User: The target is a protein from Escherichia coli: MTRFQDYAGWILIKRWDFLHFGLTGTSAFDPAKNDPLSRAVLGEHSLEDGIDGFLGLTWNQELTATIDRLESLDRSELRKQFSIKRLNEMEIYPGVTFSEELEGQLFASIMFDMEKLISAYRRMLRQGNHALTVIVG

The starting nanobody, numbered sequentially along its chain, is: QVKLEESGGGLVQAGRSLRLSCAASEHLFRHYNMGWFRQAPGKERESVAVIRGFRGRTSYADSVKGRFTISRDNAKKTLYLQMNSLKPEDTAVYYCAAGRFFSREYSSWGQGTQVTVSS

Modelled complex:
Amino acid sequence: MTRFQDYAGWILIKRWDFLHFGLTGTSAFDPAKNDPLSRAVLGEHSLEDGIDGFLGLTWNQELTATIDRLESLDRSELRKQFSIKRLNEMEIYPGVTFSEELEGQLFASIMFDMEKLISAYRRMLRQGNHALTVIVG
Amino acid sequence: QVKLEESGGGLVQAGRSLRLSCAASEHLFRHYNMGWFRQAPGKERESVAVIRGFRGRTSYADSVKGRFTISRDNAKKTLYLQMNSLKPEDTAVYYCAAGRFFSREYSSWGQGTQVTVSS
């Protein structure tokens, strides 16, 4: 008997709200409606009965488009728009406040997290798996 | 710890409406799941309506579906309960509650506000 879990891979993004903010300029708690970059981080589809936290789903056939959206981003433009002052004001989960001199460092770590997400999606595309994005505290 | 203060309760005739408010002291309000609970004399406290911080998903007790609407304003750090078509059996003390985003439990509670619905 075939179970959904046999065709899905898990993605855990530890700094998910920082990544979401770096890509979209908003918190995942208040994303712009229908923002495809928000869905690229959180999953294309929200599952109604998640575990404690949030569970998102990206079907295998959606992965190429999701990867393309992430890879098409202009990282120089994202850097210009990135602001620790705004990050602190937006209450990015879990709400840690950062010193402004860490701006370059934090942005670099967010770009690293984006690369890890793309790599995870590519692995799932190669394996024929759907992607399950797990967001916990 | 989140401090919660309910308001908007009172005496109202059946069929009428009330709007409850709950002001929160926490600047990270959007990271909390929120809910309204009620307790009538001699009964156990029951869930009325809940709203998640993340994605704003709501859930309602069967007895209030279609009549009550929970909502939140993250900018004002305020939770609301719009109560329409009130019935005498809605009479209770109503409590606002808050819990962490990843928890199923509510760790912070308001003092309660009395709602009395007369026939």

Model: All structures and binding effects discussed here are computed, not measured.

User: What does R55F+R104F, in the binder's CDR2 and CDR3, do?

Model: It is predicted to weaken binding greatly. In the starting design, our reference, R55 only grazes target L42 and F54, while R104 lies against target D52 and forms a salt bridge with it. The variant cannot be placed reliably on the target. Phenylalanine cannot pair with that acid, a plausible cost, though the two changes are not separated.

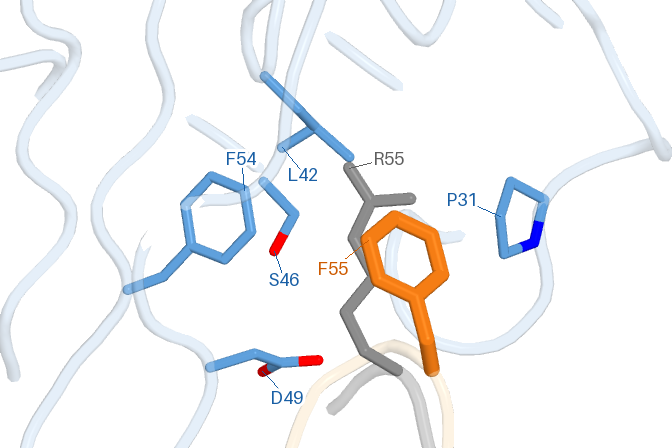
R55F is shown with the old side chain in gray, the new in orange, and target P31, L42, S46, D49 and F54 in blue. The close-ups each come from a single predicted structure, whose polar contacts are dashed; some don't hold up in repeat predictions, and the text doesn't count them.

User: And H31R in CDR1 with R55G?

Model: This variant is less likely to bind, by the model. Like the histidine, R31 touches target F29 and Y93 and hydrogen-bonds to the E91 backbone, but it swaps packing against P94 for a hydrogen bond to its backbone. G55 makes no lasting contact. Binder F54 gains target I135, while binder L28 leaves target G95 and binder R30 loses its salt bridge to target E91. Those losses may matter, but neither change can be singled out.

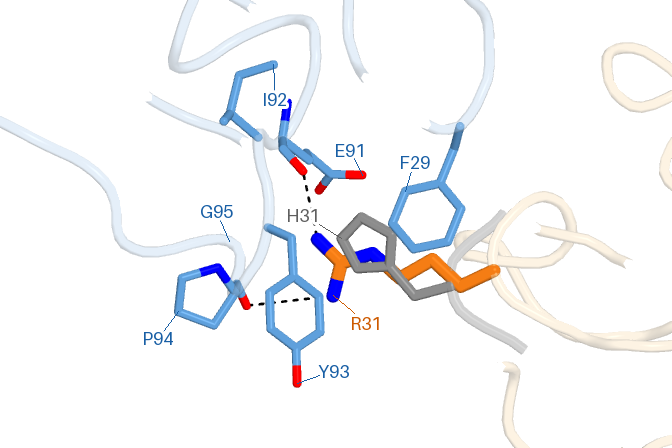
H31R is shown beside target F29, E91, Y93 and P94.

User: How about F54N+F101L+F102Y, across CDR2 and CDR3?

Model: Predicted binding is much weaker, with no dependable bound structure. In the reference, binder F54 covers target W16, A28, F29 and F54. Binder F101 meets W16, F29, Y93 and I135, and binder F102 meets Y93 and G137. A polar asparagine and a smaller leucine probably cover this hydrophobic patch poorly.

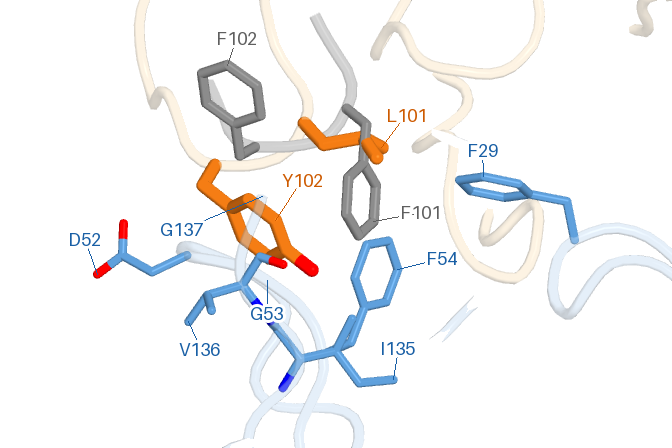
F102Y and F101L appear with target F29, G53, F54, I135 and G137.

User: What happens with G53L+F54V in CDR2?

Model: The pair is predicted to weaken binding. L53 rests on target F29, which the glycine only brushed, but V54 retains just target F29 and F54, giving up W16 and A28. Binder R30 trades its salt bridge with target D30 for a hydrogen bond to the M90 backbone, and binder R55 gains target L42 and G43. Valine may be too short for this patch, although L53 could also contribute.

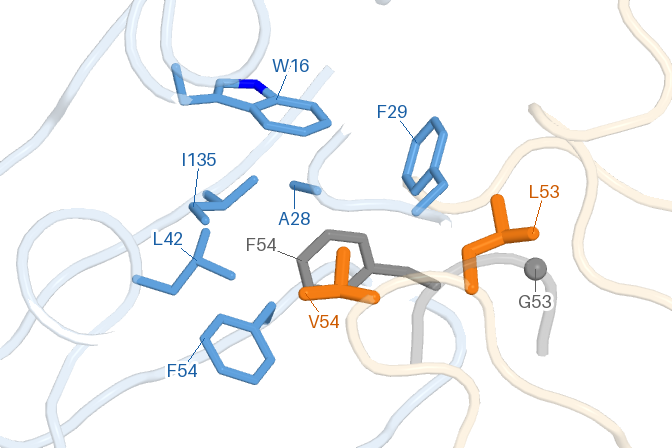
F54V and G53L are drawn with target W16, A28, F29 and F54.

User: And F54M+R55F?

Model: By the model, it is less likely to bind. M54 keeps the phenylalanine's partners and adds target L42 and I135. F55 settles against target L42, D49 and F54, and both new residues hydrogen-bond to D49 through their backbones. Binder R104 shifts its packing from target D52 to I51. The interface looks richer, so the contacts do not explain the decline.

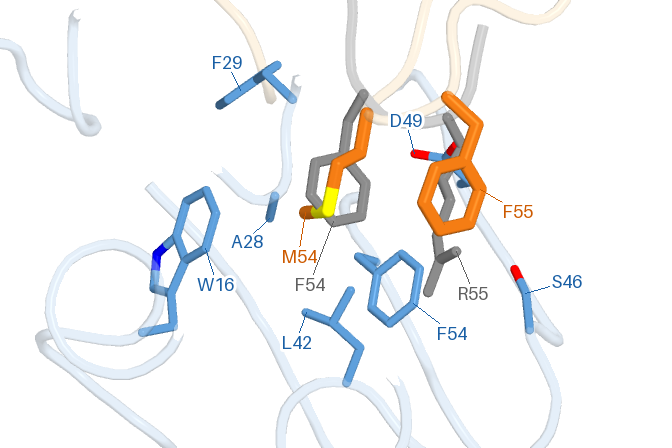
F54M and R55F are shown among target W16, F29, L42, D49 and F54.

User: What about R30L+F54W+R57I, in CDR1 and CDR2?

Model: A large weakening of binding is predicted, and no trustworthy placement emerges. R30L removes salt bridges to target D30 and E91, and R57I removes the side chain that hydrogen-bonds to the target L47 backbone. Tryptophan may also crowd the hydrophobic patch. Any of these could be responsible.

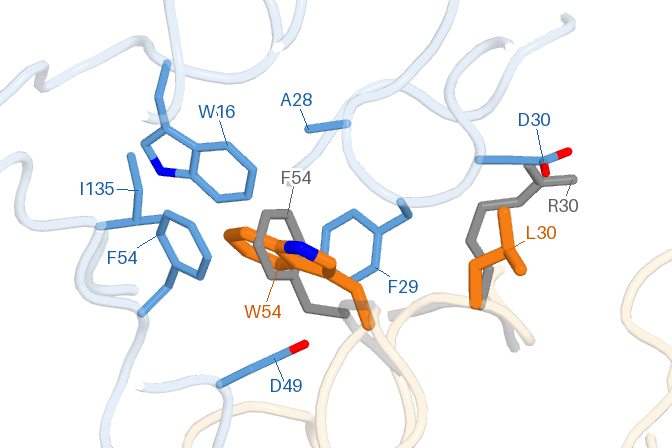
F54W and R30L appear with target W16, F29, D30 and F54.

User: What does R104K do alone?

Model: Predicted binding is about the same. Lysine lies against target D52 and forms the salt bridge just as arginine does, suggesting that either positive side chain serves. The reference keeps R104.

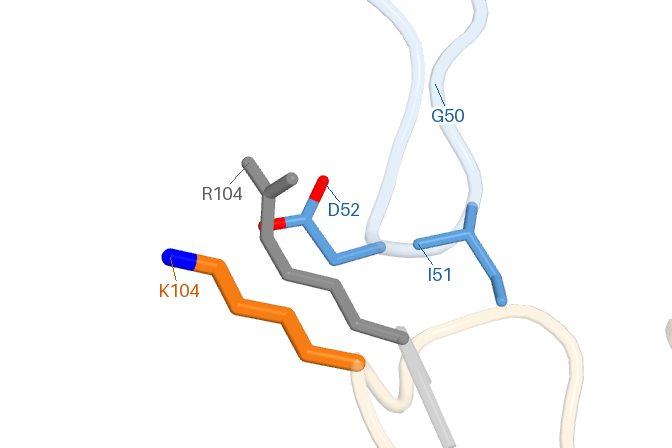
R104K is shown beside target G50, I51 and D52.

User: And H27N in CDR1?

Model: The variant is about as likely to bind, by the model. Histidine and asparagine both only skim target E91, so there is probably little to gain or lose. The change is not kept.

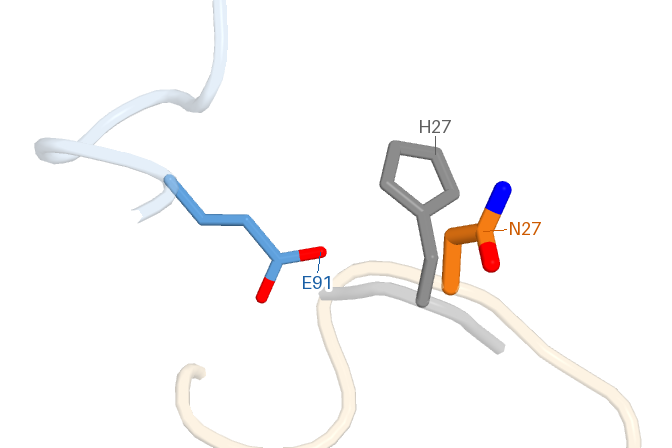
H27N is drawn with target E91.

User: How does H31L+F54Y+R57W fare?

Model: It is far less likely to bind, by the model, and its position on the target is uncertain. Leucine cannot reproduce H31's hydrogen bond to the target E91 backbone, and tryptophan replaces the arginine that reaches target L47. Tyrosine brings a hydroxyl to the hydrophobic patch. Each is a possible cost, but none is isolated.

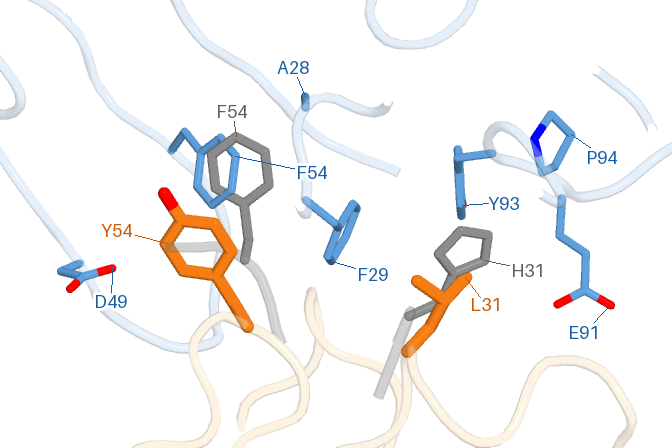
F54Y and H31L appear with target F29, F54, E91, Y93 and P94.

User: What about G53A?

Model: It is predicted to strengthen binding. The added methyl group sits against target F29, which glycine hardly reaches. Binder F101 also gains target G137, and binder R104 gains target I51. Alanine may fill a small gap and steady CDR2, since it allows less backbone freedom than glycine. This variant becomes the reference.

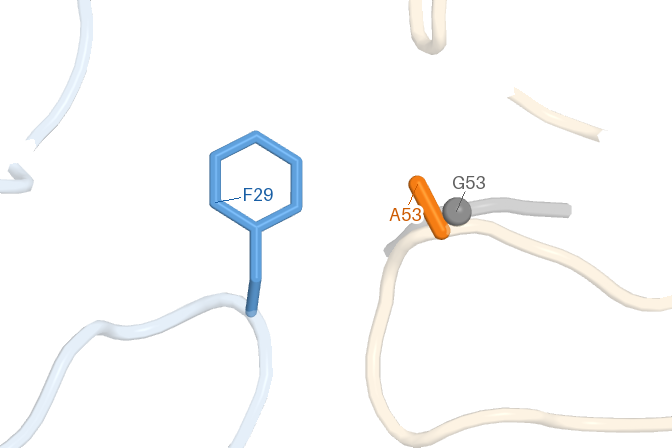
G53A is shown next to target F29.

User: And F102Y on that reference?

Model: The model sees essentially no difference in binding. Either ring lies against target G137. Binder R52 gains a salt bridge to target D49 and binder F101 reaches target F54, while binder H31 loses target P94 and binder R104 loses target I51. The hydroxyl seems tolerated without helping, and F102 stays.

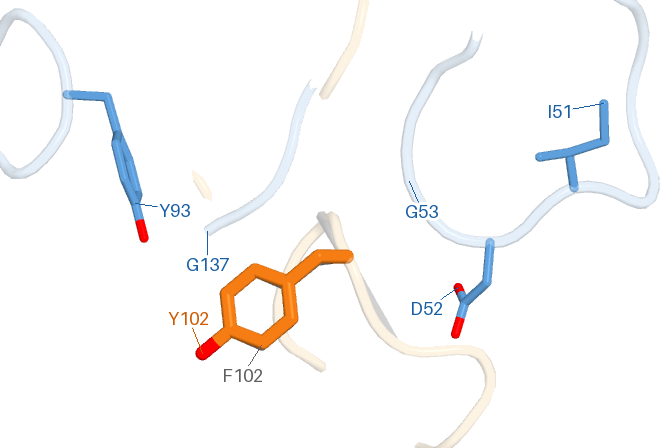
F102Y is drawn with target I51, D52, G53, Y93 and G137.

User: What does R55W+R57N do in CDR2?

Model: Binding is predicted to weaken. In the current reference, R55 touches target P31 and makes a backbone-to-backbone hydrogen bond with target F29. W55 instead lies against target L42, S46 and F54. N57 still touches and hydrogen-bonds to target E48, but the arginine's salt bridge is gone. Losing the backbone bond or the charge pairing may outweigh the new packing.

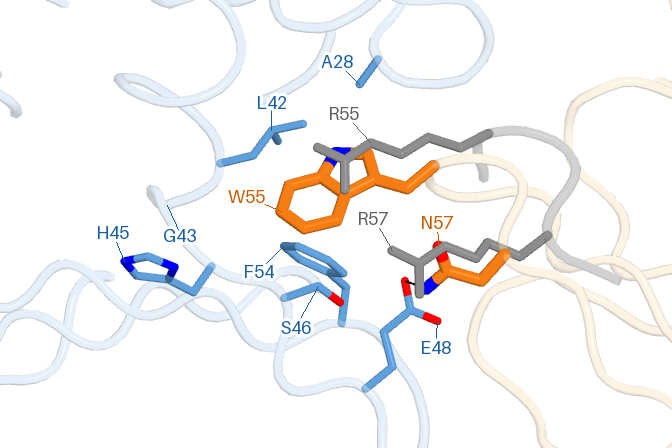
R55W and R57N are shown with target L42, S46, E48 and F54.

User: And H31R+F54I?

Model: This variant is more likely to bind, by the model, and becomes the reference. R31 keeps target F29, Y93 and the hydrogen bond to the E91 backbone, but lets go of P94. I54 retains target W16, F29 and I135, loses A28, and adds L42 and F54. Binder R55 now hydrogen-bonds to the backbones of target A28 and G43.

Isoleucine may fit well by being branched like valine but longer. Still, it is not tested alone, and H31R also appears in an earlier, less favored variant, so the credit belongs to the pair.

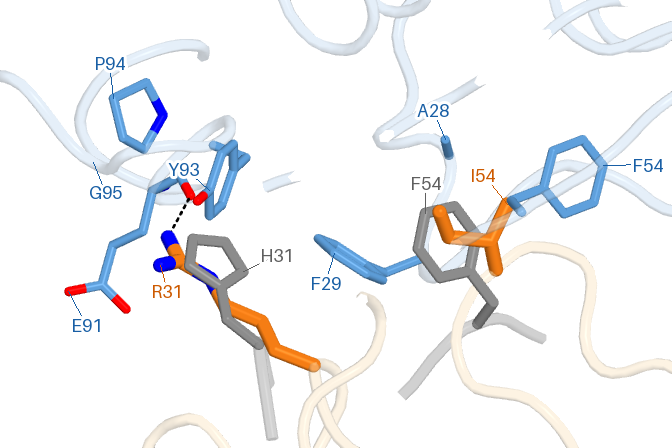
F54I and H31R appear with target A28, F29, F54, E91 and Y93.

User: How about R57G+F101L+F102Y?

Model: These changes are predicted to weaken binding. G57 gives up the arginine's contacts with target S46 and E48, including the E48 salt bridge. L101 keeps target F29 and Y93 but misses W16 and G137. Y102 adds target I135 and V136 but loses a backbone hydrogen bond with target G53. Since F102Y alone is neutral on an earlier reference, the other two changes are likelier causes.

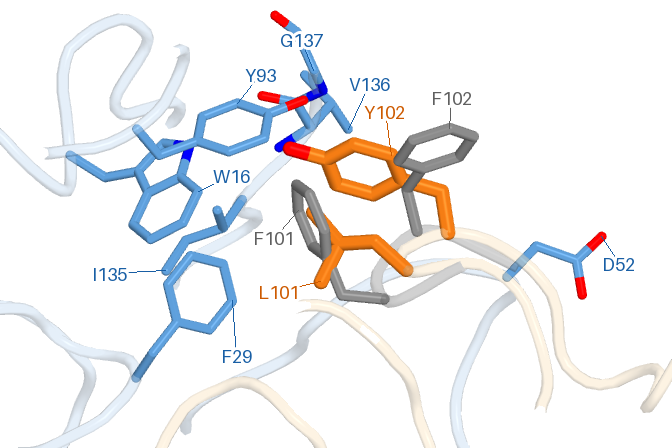
F102Y and F101L are drawn with target W16, F29, Y93, I135 and G137.

User: What happens with L28N+R55G+R104K, one in each CDR?

Model: The model predicts stronger binding, making this the new reference. L28 only grazes target E91, and N28 has no persistent contact. G55 keeps the backbone hydrogen bond with target A28 while shedding the arginine's contacts with G43, S46 and F54. K104 preserves packing against target G50, I51 and D52 and the backbone bond to D52, but drops the bond to G50. Binder R57 gains target H45 and loses its S46 hydrogen bond and E48 salt bridge.

These contacts do not account for the gain. Glycine might relax the loop, but R55G is also part of an earlier variant predicted to bind more weakly, so any benefit would depend on context.

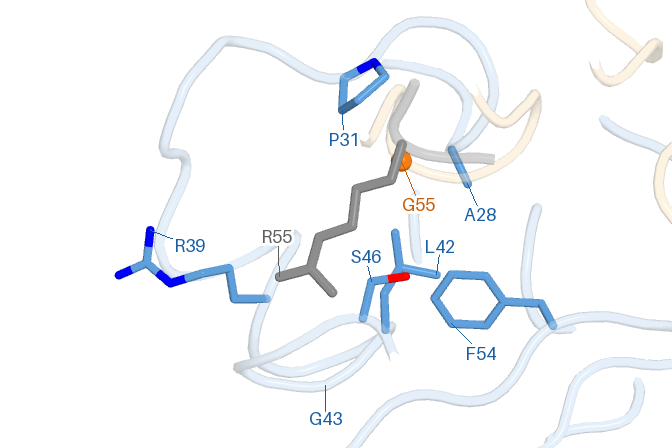
R55G is shown with target A28, G43, S46 and F54.

User: And S59K in CDR2?

Model: Predicted binding is effectively unchanged. Serine has no regular partner, whereas lysine forms a salt bridge with target D49, and binder R57 loses target H45. The effects may cancel, or the new bridge may be worth little in water. S59 stays.

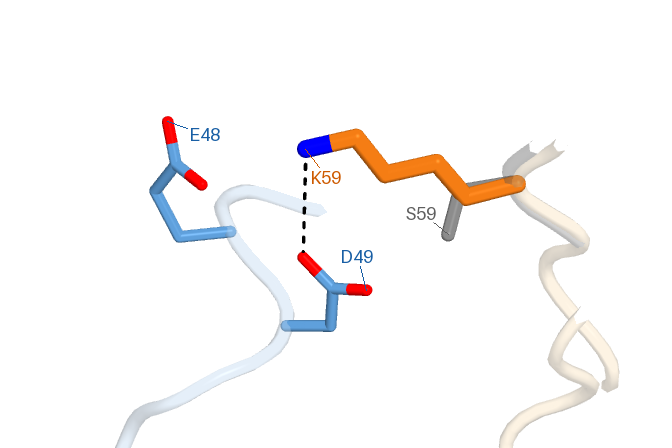
S59K appears beside target E48 and D49.

User: Which design is best overall, and what does this target want?

Model: The best carries L28N+H31R+G53A+F54I+R55G+R104K. By the model, it is far more likely to bind than the start, and its interface is predicted with confidence.

Its sequence is: QVKLEESGGGLVQAGRSLRLSCAASEHNFRRYNMGWFRQAPGKERESVAVIRAIGGRTSYADSVKGRFTISRDNAKKTLYLQMNSLKPEDTAVYYCAAGRFFSKEYSSWGQGTQVTVSS

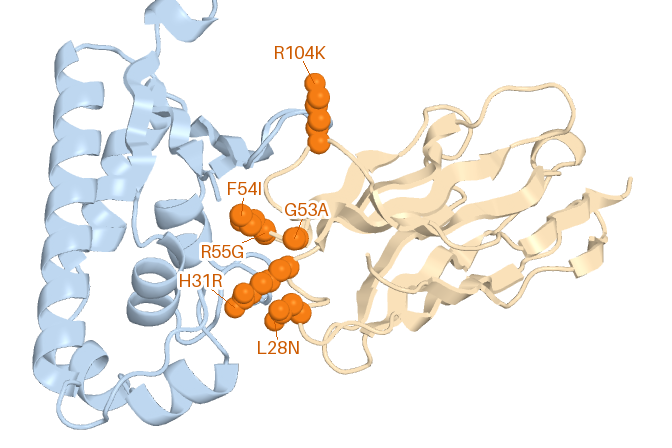
The whole final complex is shown with the target in pale blue, the binder in pale orange, and side chains that differ from the start as orange spheres.

The predictions favor close hydrophobic coverage of target W16, F29, L42, F54, Y93 and I135. Binder A53, against target F29, is the only change shown to help by itself. Isoleucine at binder 54 and phenylalanine at 101 cover the patch, while 102 accepts phenylalanine or tyrosine beside target G137.

Around this core, they favor positive side chains on the binder: R30 pairing with target D30, R31 reaching the E91 backbone, R57 along target E44 to S46, and lysine or arginine at 104 by target D52. Backbone hydrogen bonds from binder 55 to target A28 and from binder 102 to target G53 need no particular side-chain group.

They disfavor variants that remove the charge at binder 30, 57 or 104, shrink F101, put an aromatic ring at 55, or place asparagine, valine, methionine, tyrosine or tryptophan at 54. All of that evidence comes from combined changes, so each warning is provisional. Extra contacts alone do not ensure stronger predicted binding.